# Interface mutations in a minibinder for a HypC/HybG/HupF family chaperone

The target was a HypC/HybG/HupF family hydrogenase formation chaperone from the Bacteroidota/Chlorobiota group, possibly a single domain of it. Its site comprised strand residues and neighboring loops.

Target sequence: MCLAVPGKIVSINSTDPELKMAKVDFDGMLADVCIQWLPEEVKVGDYILAHVGMALNKLDEEDARLTLESLRQMGELNEGNAAIDDS

Starting sequence of the 82-residue minibinder: SNYRRFIDPMGPNLLILLKPKADPTIDIAARIFDYGAPIKTVEVLIRDRGRGYTFPMTVTSNDVEEIGDEVYDASMEVVRAQ

Predicted starting complex, target first:
């Protein structure tokens, strides 16, 4: 959980105005992410950068692509054969 | 208190969101694992609008406000050290 992970917003739930949440696709893995403290408005299809279950930045598409490529390369070097496919 | 907090009602983990009233440019988020266990692992994120810091800590309380205070104090110690 120390690494920032880019993901694409799939849906937004704003029913609690003090805990805005989004369902975010992290390269095929869906997770709930808090978007409460993003400095700008976001919509479905936007990319965000998440830490500790929090979206901290909106990313443009090229930055998201480059970051995902870097993380993929690190995963091949740093994380043996562990798979994160369910829990 | 010097901050506001939020609880994540949707999961087994607790997410605490803090925004210090004395310095509103700082955001603190903490994810607490094994809530209800005697000793809990916490992952803390501090964001000050150009710098981000993460660190692990542990807590032993089951009181959400007490946990929030411990997270706040630890976070501000990190901020002062930077």
């Amino acid at each position: 959980m120390c690494l920032a992970v880019p993901g694409k917003i799939v849906s937004i739930n704003s029913t609690d105005p003090e805990l805005k949440m989004a369902k975010v696709d992290f390269d095929g893995m869906l997770a709930d992410v808090c978007i409460q403290w993003l400095p700008e408005e976001v919509k479905v299809g936007d990319y965000i950068l998440a830490h500790v279950g929090m979206a901290l930045n909106k990313l443009d598409e090229e930055d998201a692509r480059l970051t995902l490529e870097s993380l993929r390369q690190m995963g091949e070097l740093n994380e043996g054969n562990a798979a994160i496919d369910d829990s | 208190s010097n901050y506001r907090r939020f609880i994540d009602p949707m999961g087994p983990n607790l997410l605490i969101l803090l925004k210090p009233k004395a310095d509103p440019t700082i955001d603190i988020a903490a994810r607490i694992f094994d809530y209800g266990a005697p000793i809990k692992t916490v992952e803390v994120l501090i964001r000050d609008r150009g710098r981000g810091y993460t660190f692990p800590m542990t807590v032993t309380s089951n009181d959400v406000e007490e946990i929030g205070d411990e997270v706040y104090d630890a976070s501000m110690e990190v901020v002062r050290a930077q």

All structures and effects on binding were computed, and are plausible estimates rather than measurements. At the start, binder D27, A29 and R47 met target W37, binder L17 and A29 lay against target M54, and binder R31 and L45 touched target V52.

## Round 1: A29M and R31W

With A29M and R31W, the predicted hold of the binder on the target loosened. On binder strand 3, A29 had rested against target W37 and M54, and R31 against target V52. The variant could not be placed reliably on the target. The bulkier side chains may have crowded this hydrophobic patch, but their effects were not separated. The starting design remained the running best.

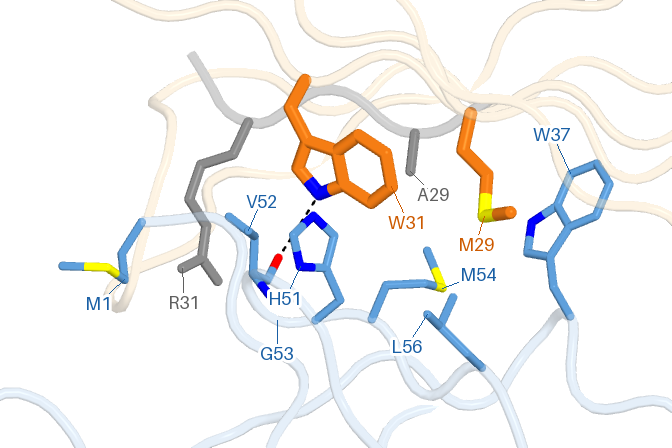
A29M and R31W near target W37, V52 and M54, with old side chains in gray, new ones in orange and target residues in blue. Only one of the repeated predictions is pictured each time, with dashes for its possible hydrogen bonds; the description keeps to bonds found in a majority of the models.

## Round 2: D8A

The computed outcome of D8A was a large gain in binding. On binder strand 1, the aspartate had made no lasting contact, whereas alanine settled against target L19 and M21. The binder also shifted, bringing its M10 onto target D32 and G53 and its L15 onto target C34. Burying a carboxylate against nonpolar side chains is costly, so its removal probably let the strand approach. D8A was carried forward.

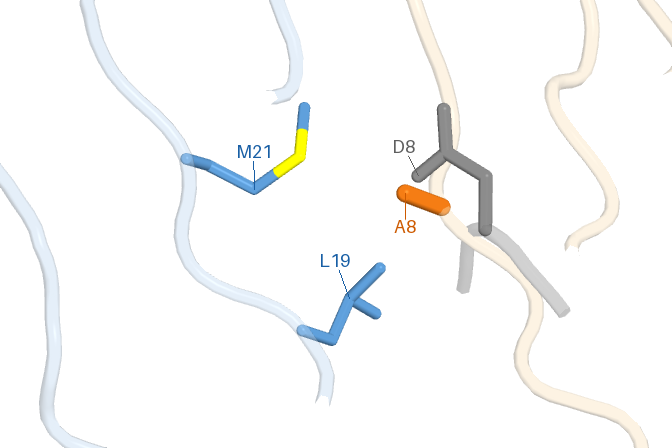
D8A beside target L19 and M21.

## Round 3: R31V

Relative to the running best, R31V was predicted to favor complex formation. Both side chains touched target V52 from binder strand 3, while binder L45 lost its contact with target L56. Valine favors strand conformations and offers a compact, uncharged surface, which may suit a nonpolar partner better than a long, charged arginine. R31V joined D8A in the running best.

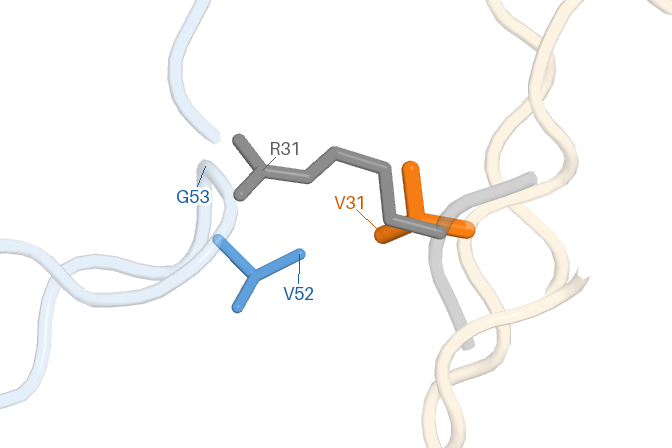
R31V with target V52 and G53.

## Round 4: F6W and L15M

Introducing F6W and L15M gave a decline in modelled binding. On binder strand 1, tryptophan kept the phenylalanine's contacts with target E18 and L19 and added a hydrogen bond to E18. On strand 2, methionine met target C34 and M54, as leucine had. Nearby, binder L17 exchanged target M54 for C34. These contacts did not clearly explain the decline, and neither mutation was kept.

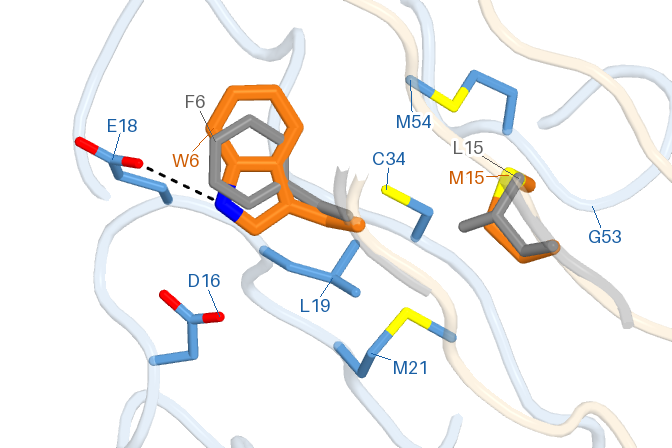
F6W and L15M with target E18, L19, C34 and M54.

## Round 5: P9R and L17P

P9R and L17P amounted to a predicted setback. L17, on binder strand 2, had packed against target L19, Q36 and M54, but proline only grazed L19. Binder A8 also lost target L19. On strand 1, R9 stayed marginal, brushing target M21 and D32. Proline has less reach than leucine and lacks the backbone NH used in strand pairing, making L17P a plausible cause, though it was not tested alone. Both mutations were dropped.

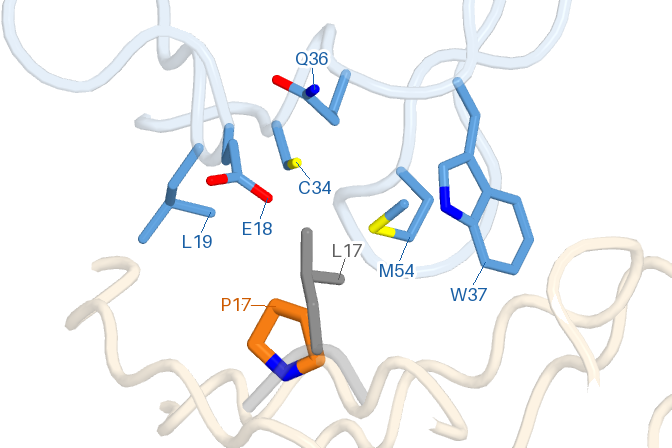
L17P among target L19, C34, Q36 and M54.

## Round 6: F6K and T54E

F6K and T54E probably improved binding, according to the prediction. On binder strand 1, lysine still lay against target E18 and L19 and added a salt bridge to target D16, although binder R4 lost its salt bridge to E18. A hydrocarbon stem with a positive tip matches this partly nonpolar, acidic loop. On binder strand 5, T54 had lacked a stable partner, whereas glutamate touched target H51 and hydrogen-bonded to it. Either mutation or both could have been responsible, and both were carried forward.

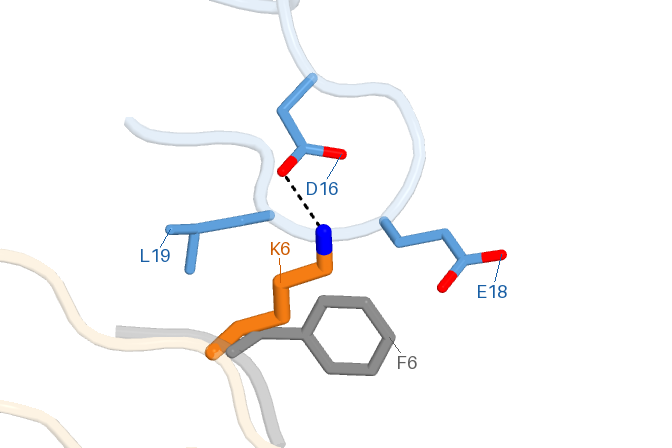
F6K beside target D16, E18 and L19.

## Round 7: P9A

With P9A, the binder's modelled grip on the target weakened. The proline on binder strand 1 had only skimmed target M21 and D32, and alanine skimmed D32 alone. So small a change in contact explained little. Proline may instead have restrained the backbone between binder A8 and M10, both of which met the target. P9 was retained.

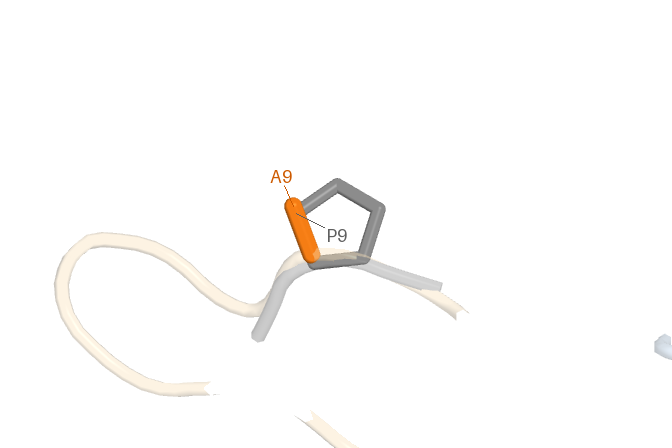
P9A, with no target residue near enough to be drawn.

## Round 8: D27E and R47K

The predicted outcome of D27E and R47K was a large loss of binding. On binder strand 3, E27 stayed against target W37 and gained a hydrogen bond to it. On strand 4, K47 preserved the arginine's packing against W37 and its hydrogen bond to that residue's backbone. Elsewhere, binder F33 reached target V52, while binder E54 lost both its hydrogen bond and its packing with target H51. That separation may have mattered, since the local contacts offered no explanation. The pair was discarded.

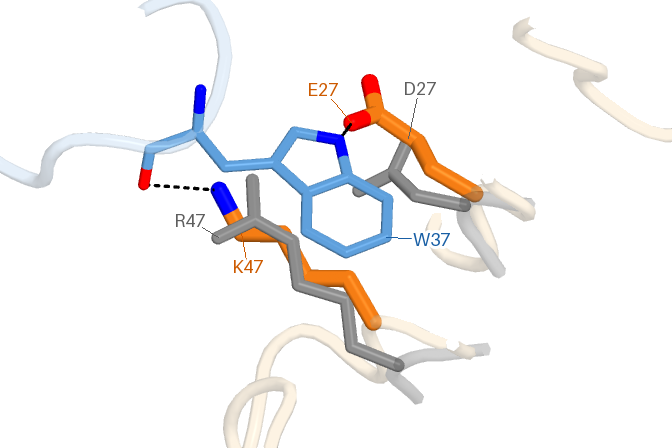
D27E and R47K around target W37.

## Round 9: A29I and E54D

Compared with the running best, A29I and E54D were computed to disfavor complex formation strongly. Binder A29 had sat against target W37 and M54, and binder E54 had hydrogen-bonded to target H51. No dependable arrangement of the new complex emerged. Isoleucine may have been too large, like methionine in round 1, and aspartate may have been too short to reach the histidine. Neither mutation was isolated, and neither was kept.

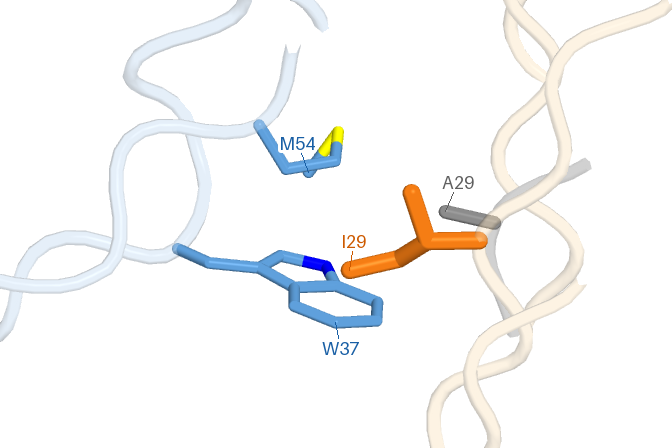
A29I with target W37 and M54, the variant superimposed on the earlier design's pose.

## Round 10: P9I and L45Y

Introducing P9I and L45Y produced a steep decline in expected binding. On binder strand 4, L45 had spanned target W37, H51, V52 and M54, but tyrosine missed V52, which binder F33 now touched. Binder I9 only brushed target D32. Binder G11 lost its backbone hydrogen bond to D32, and binder E54 no longer packed against target H51. An oversized ring, the loss of proline or both may have disturbed the fit. The running best was unchanged.

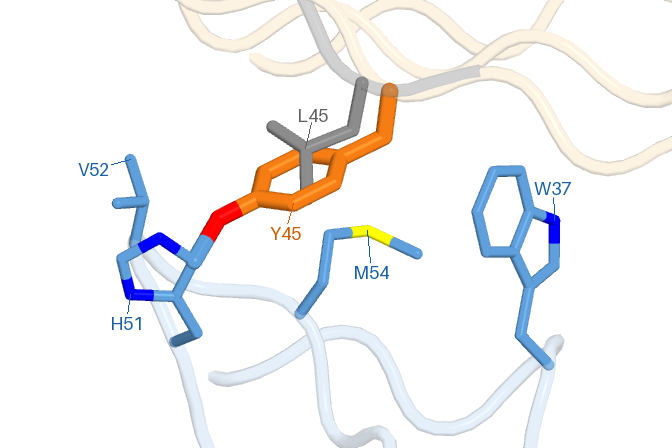
L45Y among target W37, H51, V52 and M54.

## Round 11: R47K

R47K alone was a neutral change in the prediction. The binder's lysine still leaned on target W37 but lacked the arginine's hydrogen bond to its backbone. That bond thus appeared dispensable, at least while a long, positive side chain remained against the tryptophan. R47 was retained.

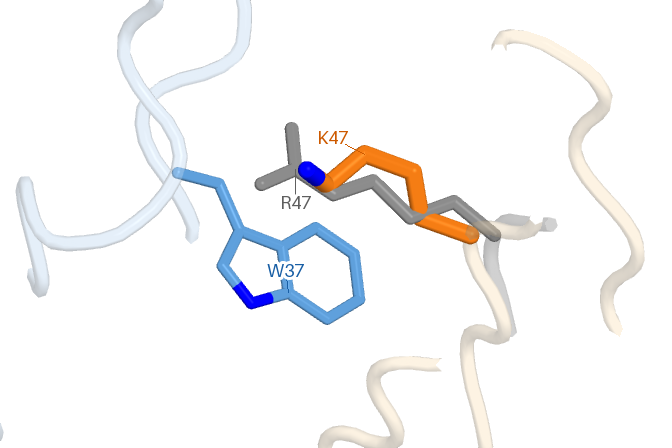
R47K next to target W37.

## Round 12: D27E

D27E alone probably made no difference to modelled binding. Both acidic side chains rested against target W37, so the binder apparently had room for the extra methylene. Each mutation from round 8 was therefore tolerated singly, suggesting that the loss arose from combining them around the same tryptophan. D27 was retained.

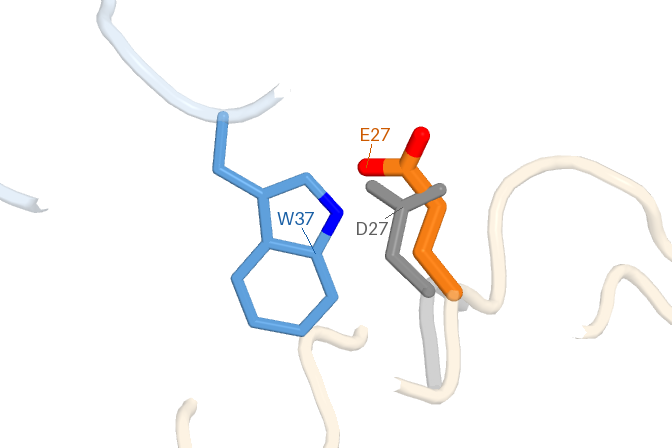
D27E next to target W37.

## Round 13: R47K and D48Y

With R47K and D48Y, the predicted hold on the target was essentially unchanged. Binder K47 touched target W37 and this time kept the hydrogen bond to its backbone. Next along strand 4, neither aspartate nor tyrosine engaged the target consistently, which may explain the tolerance. Binder F33 gained target V52, as in rounds 8 and 10, so that contact was unlikely to explain those losses by itself. Neither mutation was adopted.

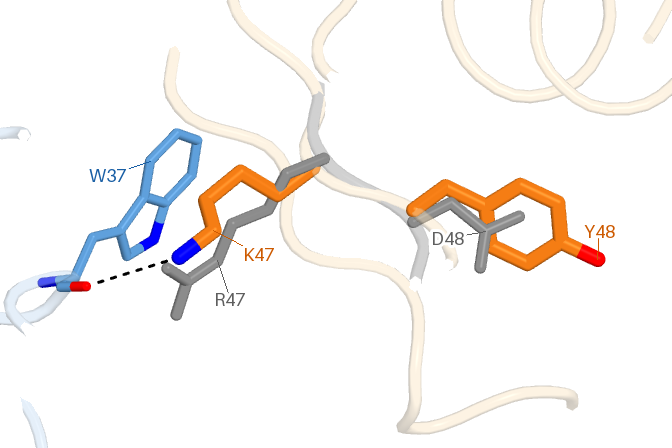
R47K and D48Y with target W37.

## Round 14: A8G

The computed outcome of A8G was no real change in binding. Binder A8 had contacted target L19 and M21, whereas glycine scarcely reached L19, and binder K6 also lost L19. The methyl group thus seemed to contribute little, suggesting that the gain from D8A came mainly from removing the aspartate. A8 stayed in the running best.

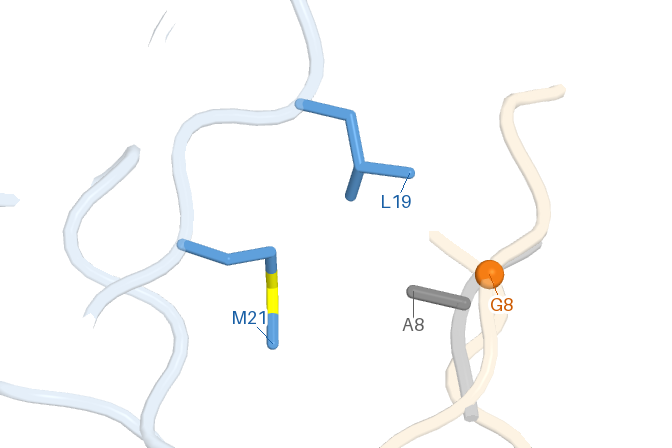
A8G beside target L19 and M21.

## Round 15: D27H

Relative to the running best, D27H was predicted to disfavor complex formation sharply. Binder D27 had lain against target W37, but the histidine variant had no trustworthy placement, leaving its contacts unknown. Since glutamate had been tolerated alone, the position may need a negative charge or may lack room for a rigid ring. The mutation was dropped.

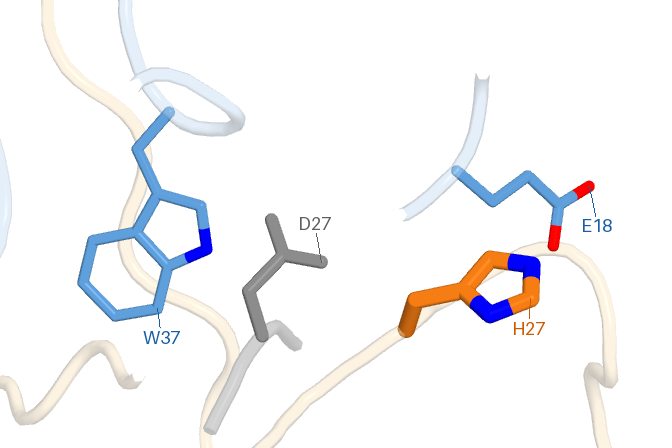
D27H with target E18 and W37, the variant superimposed on the earlier design's pose.

## Round 16: M10Q and L45V

Introducing M10Q and L45V brought a decline in predicted binding. On binder strand 1, M10 had covered target M21, D32 and G53. Glutamine hydrogen-bonded to the backbone of D32 and G53 but packed only against D32. On strand 4, valine kept target W37 and V52 but lost H51 and M54. The backbone hydrogen bond from binder G11 to target D32 also disappeared. The new polar bonds apparently did not repay these losses, although each mutation's share was unresolved. Neither was kept.

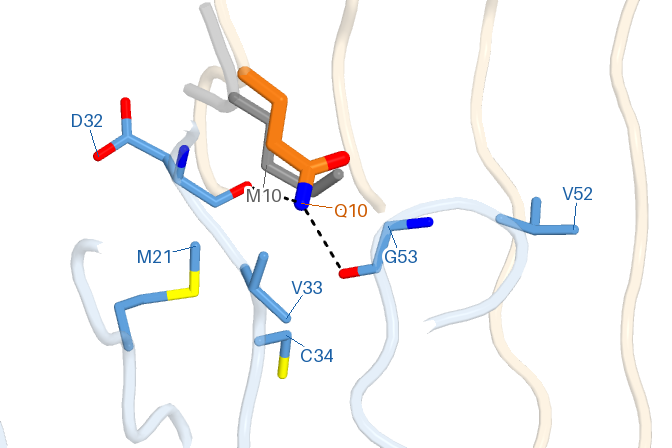
M10Q among target M21, D32 and G53.

## The final design and the target's preferences

The best design overall came from round 6 and carried F6K, D8A, R31V and T54E. It was predicted to bind far better than the start, with a confidently modelled interface.

Final sequence: SNYRRKIAPMGPNLLILLKPKADPTIDIAAVIFDYGAPIKTVEVLIRDRGRGYEFPMTVTSNDVEEIGDEVYDASMEVVRAQ

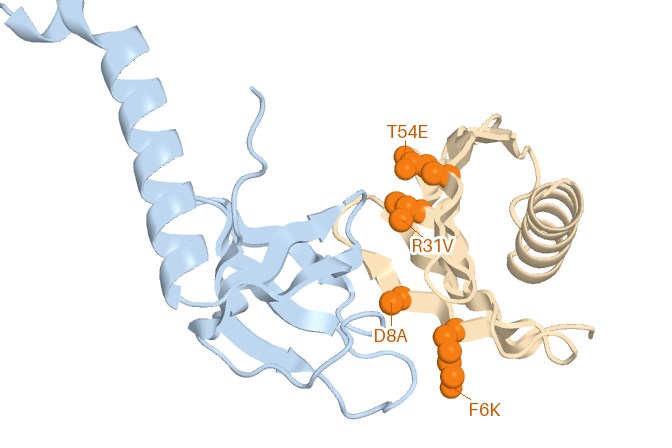
The whole final complex, with the target in pale blue, the binder in pale orange and side chains that differ from the start as orange spheres.

The predictions favored a closely fitted nonpolar center over target C34, W37, V52 and M54, formed by binder L15, L17, A29, V31 and L45. Against target L19 and M21, they favored a small, uncharged residue at binder position 8. Beside it, they favored keeping binder P9, M10 and the backbone hydrogen bond from G11 to target D32.

Around this center, the preferred binder residues were charged. K6 by target D16 and E54 by target H51 were favored as a pair. Target W37 accepted an acidic residue at binder position 27 and a basic one at 47, though not E27 and K47 together.

On the binder, single mutations argued against aspartate at 8, alanine at 9, histidine at 27 and arginine at 31. Paired mutations argued less directly against enlarging A29, resizing L45, placing proline at 17 or making position 10 polar. Added hydrogen bonds did not guarantee better predicted binding, particularly when existing packing was lost.